Interviewer: The target is an antitoxin Xre/MbcA/ParS-like toxin-binding domain-containing protein: MSMQDMYLSAFKQEHWDTFVELFDEWYATLPTEWKEEARLRGIPEDIGRVLLCEMKDSALKWIEKKVPALGDQSPASYLETEEGTNALRAAILRMPR

The starting antibody Fv, numbered sequentially along its heavy (HC) and light (LC) chains, is: VH: QVQLQESGPGLVKPSETLSLTCTVSGFSLLGVQHHWVRQAPGKGLEWLGVILEEDFPYYNTPFTSRLTISVDTSKNQFSLKLSSVTAADTAVYYCARVLAAQSGHWGQGTLVTVSS VL: EIVLTQSPDFQSVTPKEKVTITCRASQSVDDYLHWYQQKPDQSPKLLIKHASILMSGIPSRFSGSGSGTDFTLTINSLEAEDAATYYCQQIYNYQYTFGQGTKLEIK

This is the structural model for those sequences.
Amino acid sequence: MSMQDMYLSAFKQEHWDTFVELFDEWYATLPTEWKEEARLRGIPEDIGRVLLCEMKDSALKWIEKKVPALGDQSPASYLETEEGTNALRAAILRMPR
Amino acid sequence: QVQLQESGPGLVKPSETLSLTCTVSGFSLLGVQHHWVRQAPGKGLEWLGVILEEDFPYYNTPFTSRLTISVDTSKNQFSLKLSSVTAADTAVYYCARVLAAQSGHWGQGTLVTVSS
Amino acid sequence: EIVLTQSPDFQSVTPKEKVTITCRASQSVDDYLHWYQQKPDQSPKLLIKHASILMSGIPSRFSGSGSGTDFTLTINSLEAEDAATYYCQQIYNYQYTFGQGTKLEIK
């Protein structure tokens, strides 16, 4: 069972949606250019909201990095499929904070 | 506003189970991570564990056989049970959550004394 | 597993001076390191997340730097209210280890 499969099996839409809502106020204050760059890179808007709030402009570099919590794969590689995107949502929710 | 409040007995006998509850007001427990941290008198902070969702607790390794962290979303509470306590478990116990750009939310802490 | 060693354990400092506290990790934690402040009889307060991100409401005299194994918390002009114990915490894995603490005292 791959790391993506493990996260996908743990994904719950309600939990993700509740978590994302916590960032609404902060996201409104972020620079428009960060939001636009995330969109141009194909980052889903809900994921972008969380990552830009938590990592600021470093989020845009993190998307390409190999991440230990993702099985040494990049977030970008997860985003290649809809199932991988949900696995990434589950992983983001569970990452150490 | 968001508030966390620890509650439970202040005195526990050796070999018994220490039980604490953190009551949260002002936000939902769904989709967030909650921690337990303790501090023995005059000592440093010791992380005990976290519950990521309703079902994903992670514990500090020395405590894995004695510690249970759980959540009750219907009561907006999460709980700590530490079994087989000794005097070494005497400490102030904190519940906490930390989020992105917010300062973080910690309870006031509650002293639990393990004594005969 | 991951051990965080802070230096110094204790420091007595004159107001307005620059204070530097270090945290060394036993293995790389990238930038997954937090700094906390704890004043006497109070709960810990998060100052800096991810090595260098200052939390909202924290005075700009506080800053953090470092990555990998060596981290620094800096207070550029110490105020009397900064007398507290400071802890680093790694969040690289789910063991969330704290350093042993650094107590700052005002002369």

Every structure and effect here is predicted, and none is measured.

The first candidate is LC N93Y, where the asparagine grazes target Pro96. How does it compare with the start on binding?

Designer: Roughly level, by prediction. The tyrosine finds no lasting contact, so the start remains the working design.

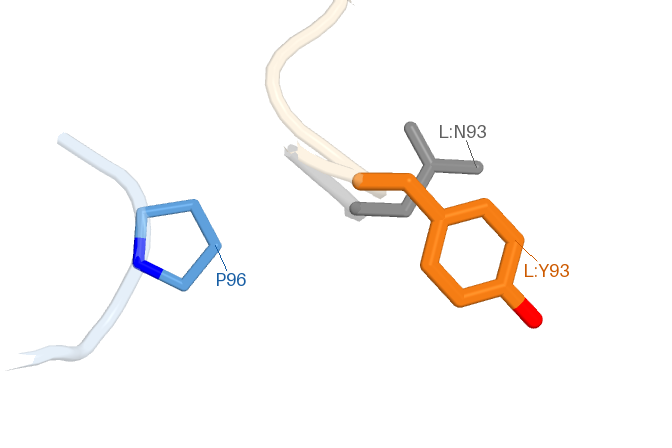
LC N93Y beside target Pro96, with the old side chain gray, the new one orange and target residues blue. Here and below, any dashes link polar atoms that lie close in one sampled model; the description keeps to bonds found in a majority of the models.

Interviewer: HC A101P/Q102E changes two residues lying against target Trp26. Stronger or weaker binding?

Designer: Predicted to be much stronger, and this becomes the working design. Both still touch Trp26, and the proline also reaches target Cys53. Salt bridges appear from HC Glu53 to target Arg94 and from LC Lys49 to target Glu54. Proline may stiffen the loop helpfully, but neither substitution can be credited separately.

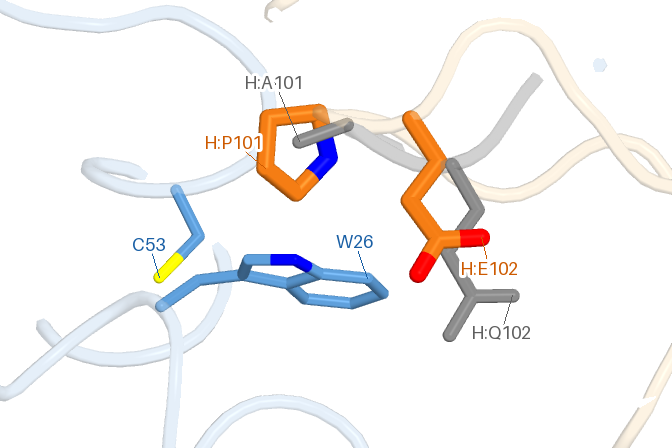
HC A101P/Q102E with target Trp26 and Cys53.

Interviewer: HC Gln33 hydrogen-bonds to the backbone of target Leu93, Arg94 and Met95. Might HC Q33E bind more poorly?

Designer: Yes, far poorer binding is expected. Glutamate trades those bonds for contact with target Arg97. The likely reason is that glutamine's amide can donate hydrogen bonds to backbone carbonyls, while a carboxylate cannot.

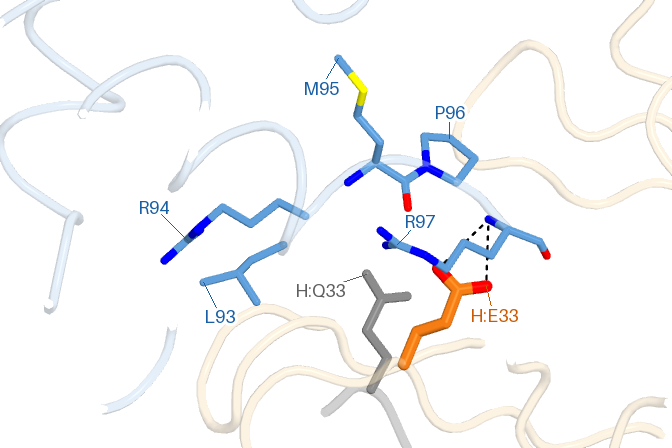
HC Q33E with target Leu93 through Arg97.

Interviewer: HC Leu52 rests on target Arg94, and HC Arg97 brushes target Leu22. What do you predict for HC L52W/R97F?

Designer: Probably much weaker engagement. Tryptophan touches target Leu93 and Arg94 and bonds to the Leu93 backbone, but HC Glu53 loses both residues, salt bridge included. The phenylalanine has no stable contact. The bulky indole may crowd its neighbour, though either substitution could be responsible.

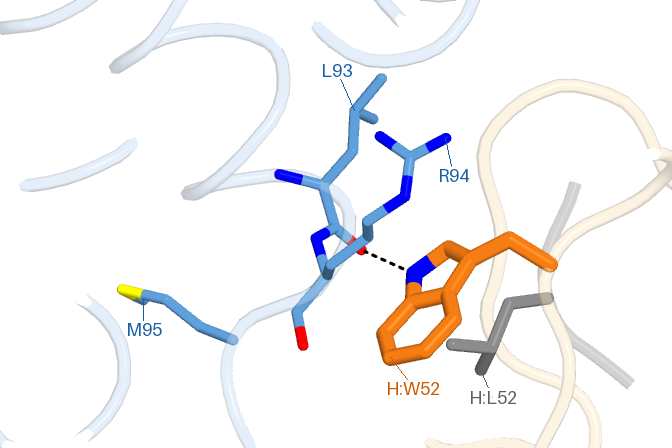
HC L52W with target Leu93, Arg94 and Met95.

Interviewer: HC Ser28 skims target Thr18, and HC Val32 skims target Phe19 and Leu22. Would HC S28T/V32Y bind any differently?

Designer: Yes, far more weakly in the model. Threonine changes little, while tyrosine presses against target Thr18 and Leu22, and HC Leu30 loses target Glu14. The ring may displace the loop, but its effect isn't isolated.

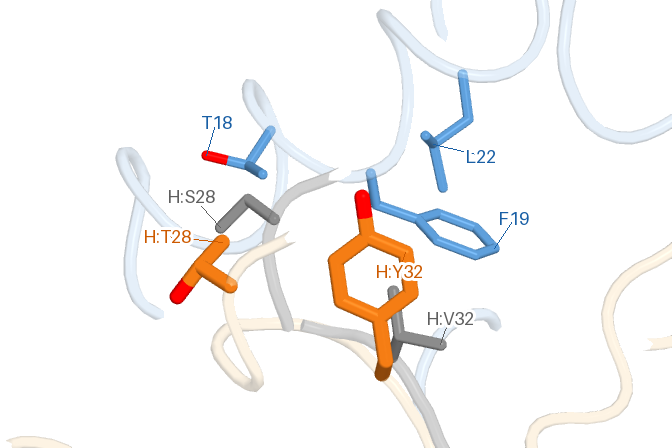
HC S28T/V32Y with target Thr18, Phe19 and Leu22.

Interviewer: HC Q33D replaces the glutamine that holds the target backbone. How does it stack up against the working design?

Designer: Behind it on predicted binding. Aspartate only grazes target Leu93, Met95 and Arg97. Like glutamate, it lacks the hydrogen-bond donor this position seems to need.

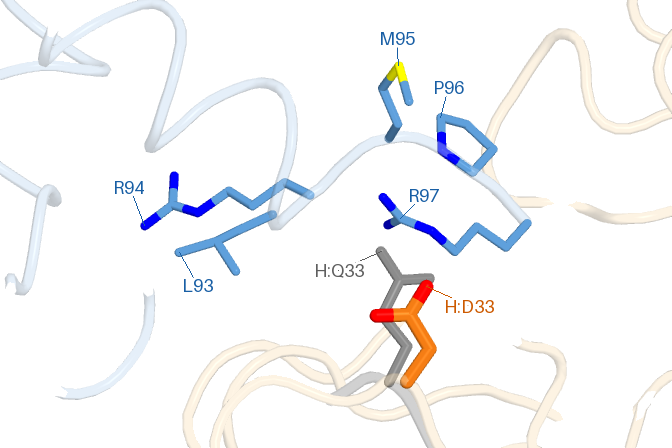
HC Q33D with target Leu93 through Arg97.

Interviewer: HC Leu99 nestles among target Phe19, Leu22, Phe23 and Trp26. Is binding stronger or weaker with HC L99Y?

Designer: Much weaker, as modelled. Of those partners, tyrosine keeps only Leu22. This hydrophobic patch probably fits a branched aliphatic side chain better than a long, flat ring with a polar tip.

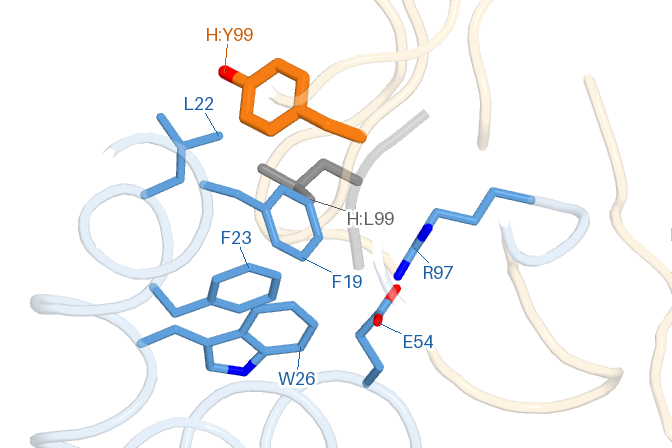
HC L99Y with target Phe19, Leu22, Phe23 and Trp26.

Interviewer: HC Val98 touches target Arg97, and LC Tyr96 lies against target Pro96 and Arg97. Might HC V98G/LC Y96I bind less well?

Designer: Yes, poorer binding is expected. Glycine scarcely reaches target Arg97, isoleucine holds no steady contact, and the LC Lys49 salt bridge disappears. Together, the smaller residues probably leave the target's C-terminal tail less supported.

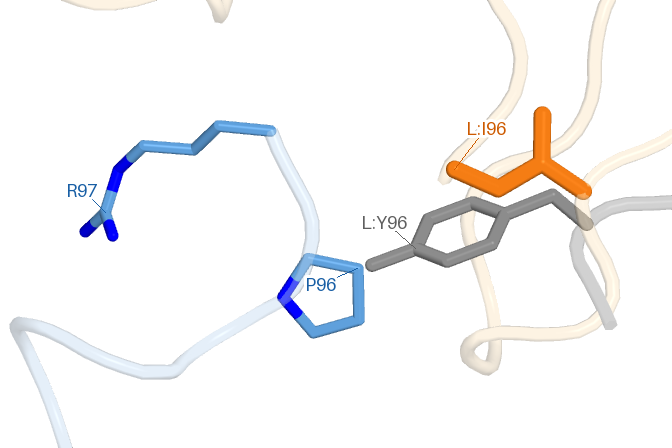
LC Y96I with target Pro96 and Arg97.

Interviewer: LC Ile91 sits against target Pro96. What would LC I91T do to engagement?

Designer: It is predicted to strengthen it, and joins the working design. Threonine only brushes target Pro96 and Arg97, while the salt bridge to target Arg94 passes from HC Glu53 to HC Asp55. A smaller, polar residue might let the tail settle, but the contacts don't clearly explain the gain.

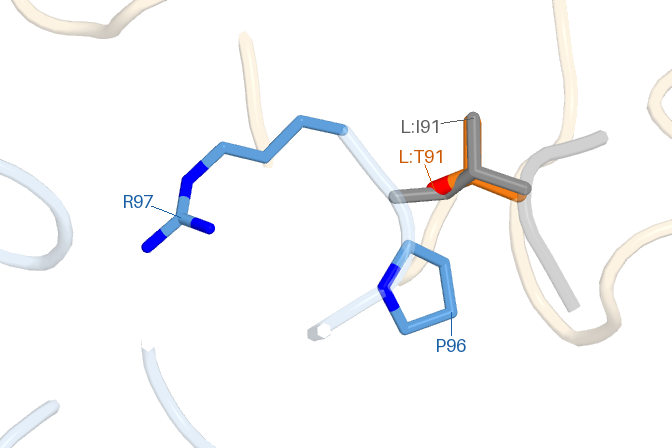
LC I91T with target Pro96 and Arg97.

Interviewer: HC Glu54 has no consistent target contact. Would HC E54D change binding?

Designer: Yes, stronger binding is predicted, so it is carried forward too. HC Asp54 takes over the salt bridge to target Arg94 from HC Asp55, and HC Glu53 regains target Leu93. The shorter side chain may place the same charge more suitably.

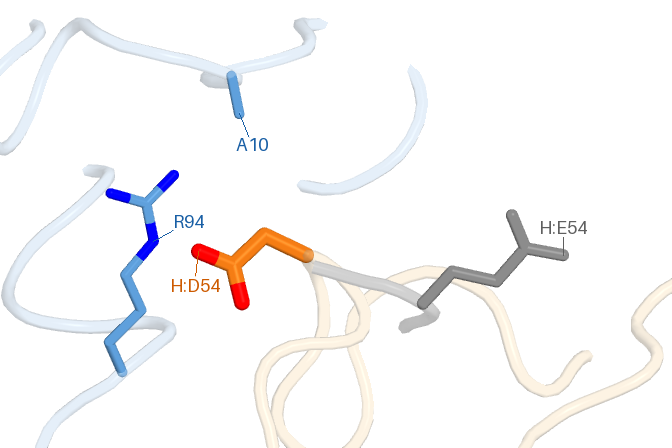
HC E54D with target Ala10 and Arg94, the old binder laid onto the new pose.

Interviewer: HC Leu52 contacts target Arg94, and HC Ala100 contacts target Glu54. Where does HC L52R/A100K stand against the working design?

Designer: Far behind on predicted binding. The modelled complex is too uncertain to assign contacts, so it offers no structural explanation.

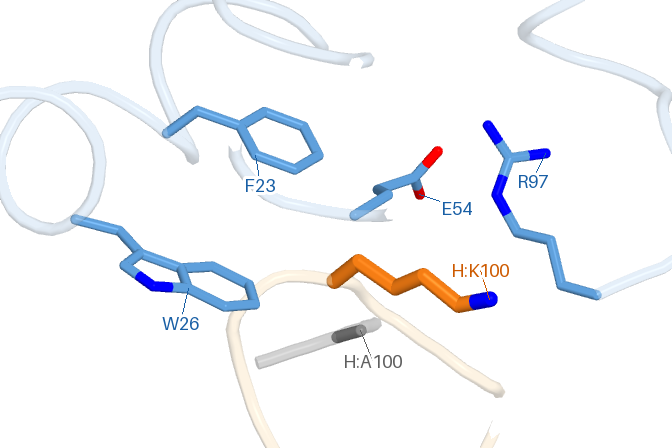
HC A100K with target Phe23, Trp26, Glu54 and Arg97.

Interviewer: LC Tyr94 bonds to the backbone of target Arg94 and leans on target Pro96. Stronger or weaker with LC Y94W?

Designer: Neither; predicted binding is about equal, and tyrosine stays. Tryptophan loses the hydrogen bond but covers target Met95 as well as Pro96, which may compensate.

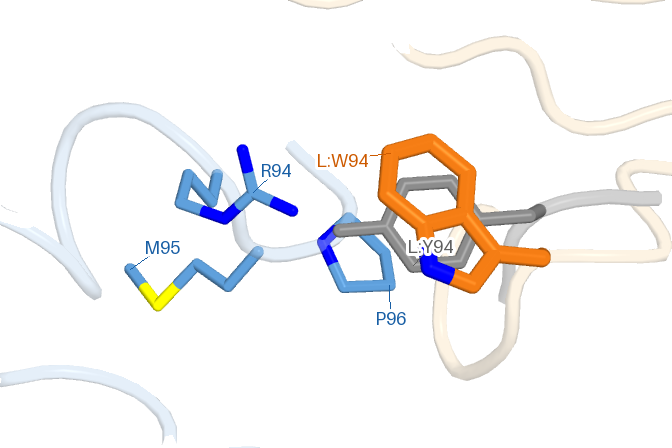
LC Y94W with target Arg94, Met95 and Pro96.

Interviewer: HC Gln33 now also bonds to the backbone of target Arg97. Might HC Q33D bind more poorly in this setting?

Designer: Yes, far poorer binding is expected. Aspartate merely skims target Leu93 and Arg97. HC His35 loses its bond to the tail, and HC Asp54 its salt bridge, suggesting that glutamine positions the tail for other residues.

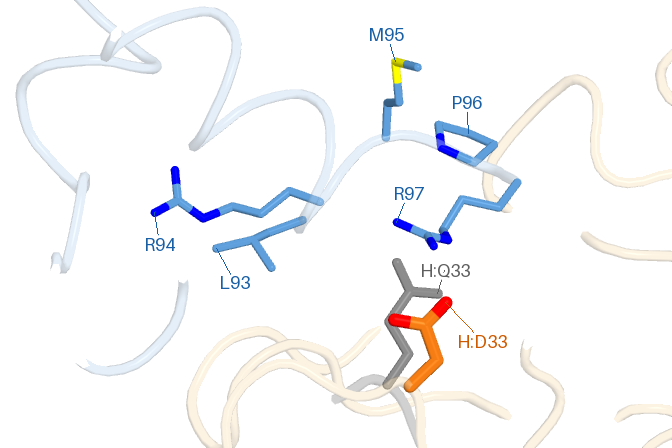
HC Q33D with target Leu93 through Arg97.

Interviewer: What do you predict for HC A100K alone, replacing the alanine against target Glu54?

Designer: Probably much weaker engagement. Lysine touches that glutamate without forming a salt bridge, and HC Gln33, His35 and Val98 all lose target Arg97. Its bulk may disturb the fit more than its charge helps.

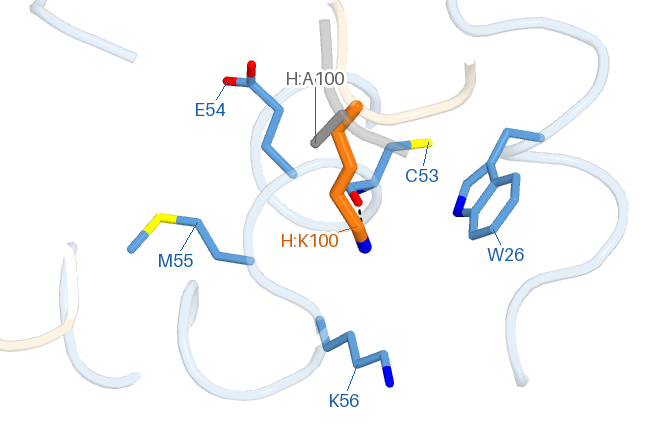
HC A100K with target Trp26 and Cys53 through Lys56.

Interviewer: Would HC L52R alone, replacing the leucine on target Arg94, alter binding?

Designer: Yes, it is computed to be far weaker. The new arginine still lies against target Arg94, bringing positive charges together, and LC Thr91 loses target Pro96. Repulsion may contribute, though proximity alone doesn't establish the cause.

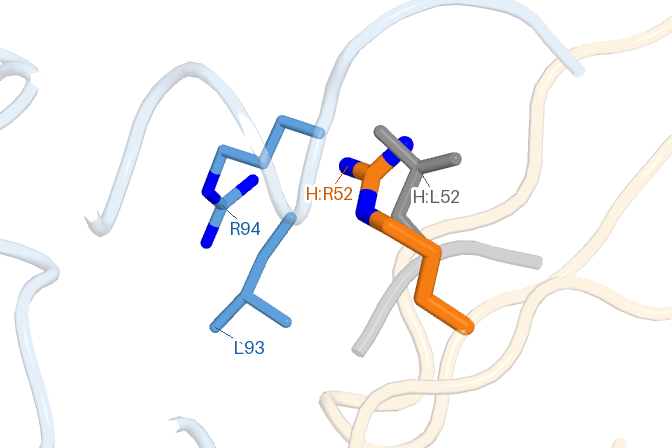
HC L52R with target Leu93 and Arg94.

Interviewer: LC Y94W/Q95P changes the tyrosine on target Arg94 and Pro96, plus a glutamine with no regular contact. How does it compare?

Designer: Far behind the working design, by prediction. Tryptophan touches only target Pro96, the new proline makes no lasting contact, and the HC Asp54 salt bridge goes. Since LC Y94W alone is level, proline is implicated, perhaps through reshaping the loop.

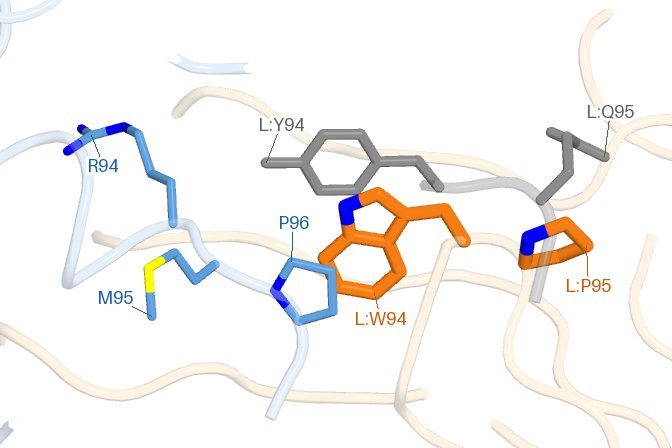
LC Y94W/Q95P with target Arg94, Met95 and Pro96.

Interviewer: HC L52R/LC Y94W replaces the leucine and tyrosine that both meet target Arg94. Stronger or weaker?

Designer: About equal in the model, so the working design stands. Tryptophan covers target Met95 and Pro96, and the arginine remains close to target Arg94. The large penalty of HC L52R alone is absent, and the contacts don't explain why. Repulsion cannot be the whole story.

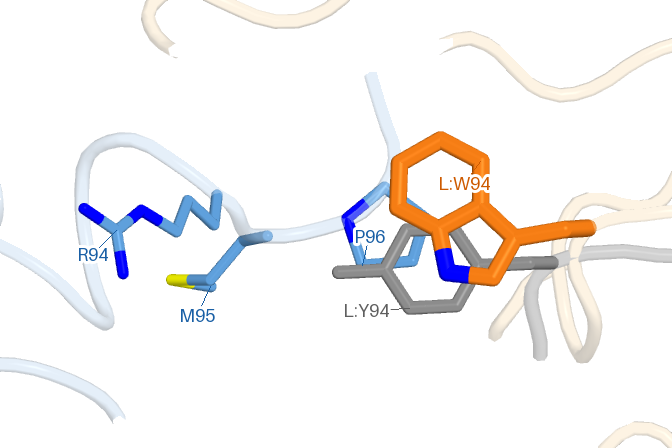
LC Y94W with target Arg94, Met95 and Pro96.

Interviewer: LC Y94E puts an acid in place of that tyrosine on target Arg94 and Pro96. Might it bind more poorly?

Designer: Yes, much poorer binding is expected. Glutamate finds no stable partner, and HC Gln33, HC His35 and LC Tyr96 lose their bonds to the backbone of target Arg97. With tryptophan tolerated, an aromatic face against target Pro96 seems to be what matters.

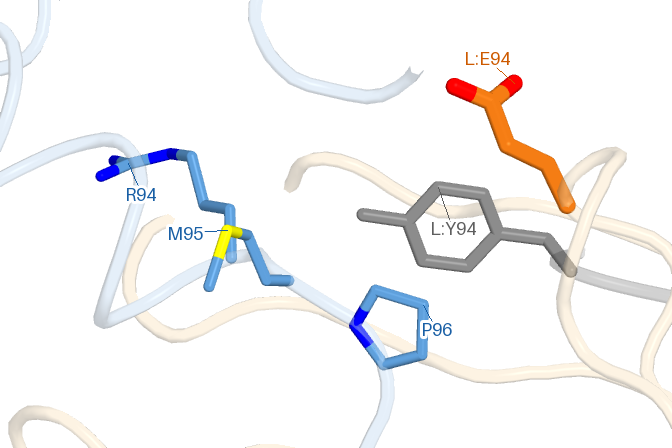
LC Y94E with target Arg94, Met95 and Pro96.

Interviewer: Which design comes out best overall?

Designer: The one carrying HC E54D/A101P/Q102E and LC I91T. It is predicted to bind far better than the start, with a confidently modelled interface: VH: QVQLQESGPGLVKPSETLSLTCTVSGFSLLGVQHHWVRQAPGKGLEWLGVILEDDFPYYNTPFTSRLTISVDTSKNQFSLKLSSVTAADTAVYYCARVLAPESGHWGQGTLVTVSS VL: EIVLTQSPDFQSVTPKEKVTITCRASQSVDDYLHWYQQKPDQSPKLLIKHASILMSGIPSRFSGSGSGTDFTLTINSLEAEDAATYYCQQTYNYQYTFGQGTKLEIK

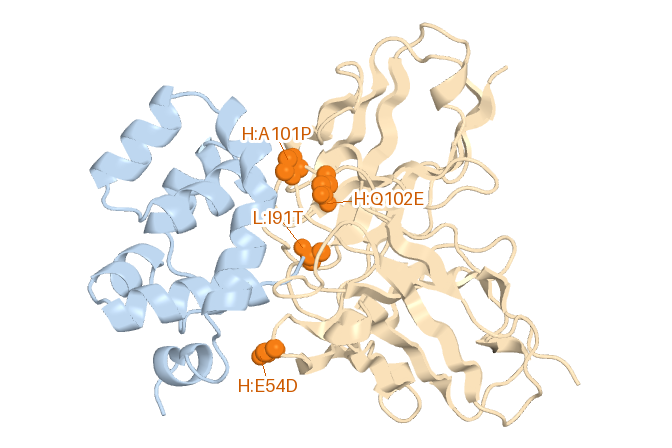
The final complex, with the target pale blue, the binder pale orange and side chains that differ from the start as orange spheres.

Interviewer: What does this target want from a binder?

Designer: The predictions favor a close hold on its tail, Leu93 through Arg97. HC Gln33 supplies a neutral amide for backbone hydrogen bonds, supported by HC His35 and Val98. Aromatic rings at LC positions 94 and 96 meet target Pro96, with threonine preferred to isoleucine at LC position 91. The acidic HC Glu53 and Asp54 pair with target Arg94, while HC Leu52 rests against it.

On the target's helices, the predictions favor HC Leu99 among Phe19, Leu22 and Phe23, a small residue at HC position 100, and the pair HC Pro101 and Glu102 against target Trp26.

They argue against acids at HC position 33 or LC position 94, tyrosine at HC position 99, lysine at HC position 100, and proline at LC position 95, at least beside tryptophan. Arginine at HC position 52 is risky, with a predicted cost that depends on the accompanying substitutions.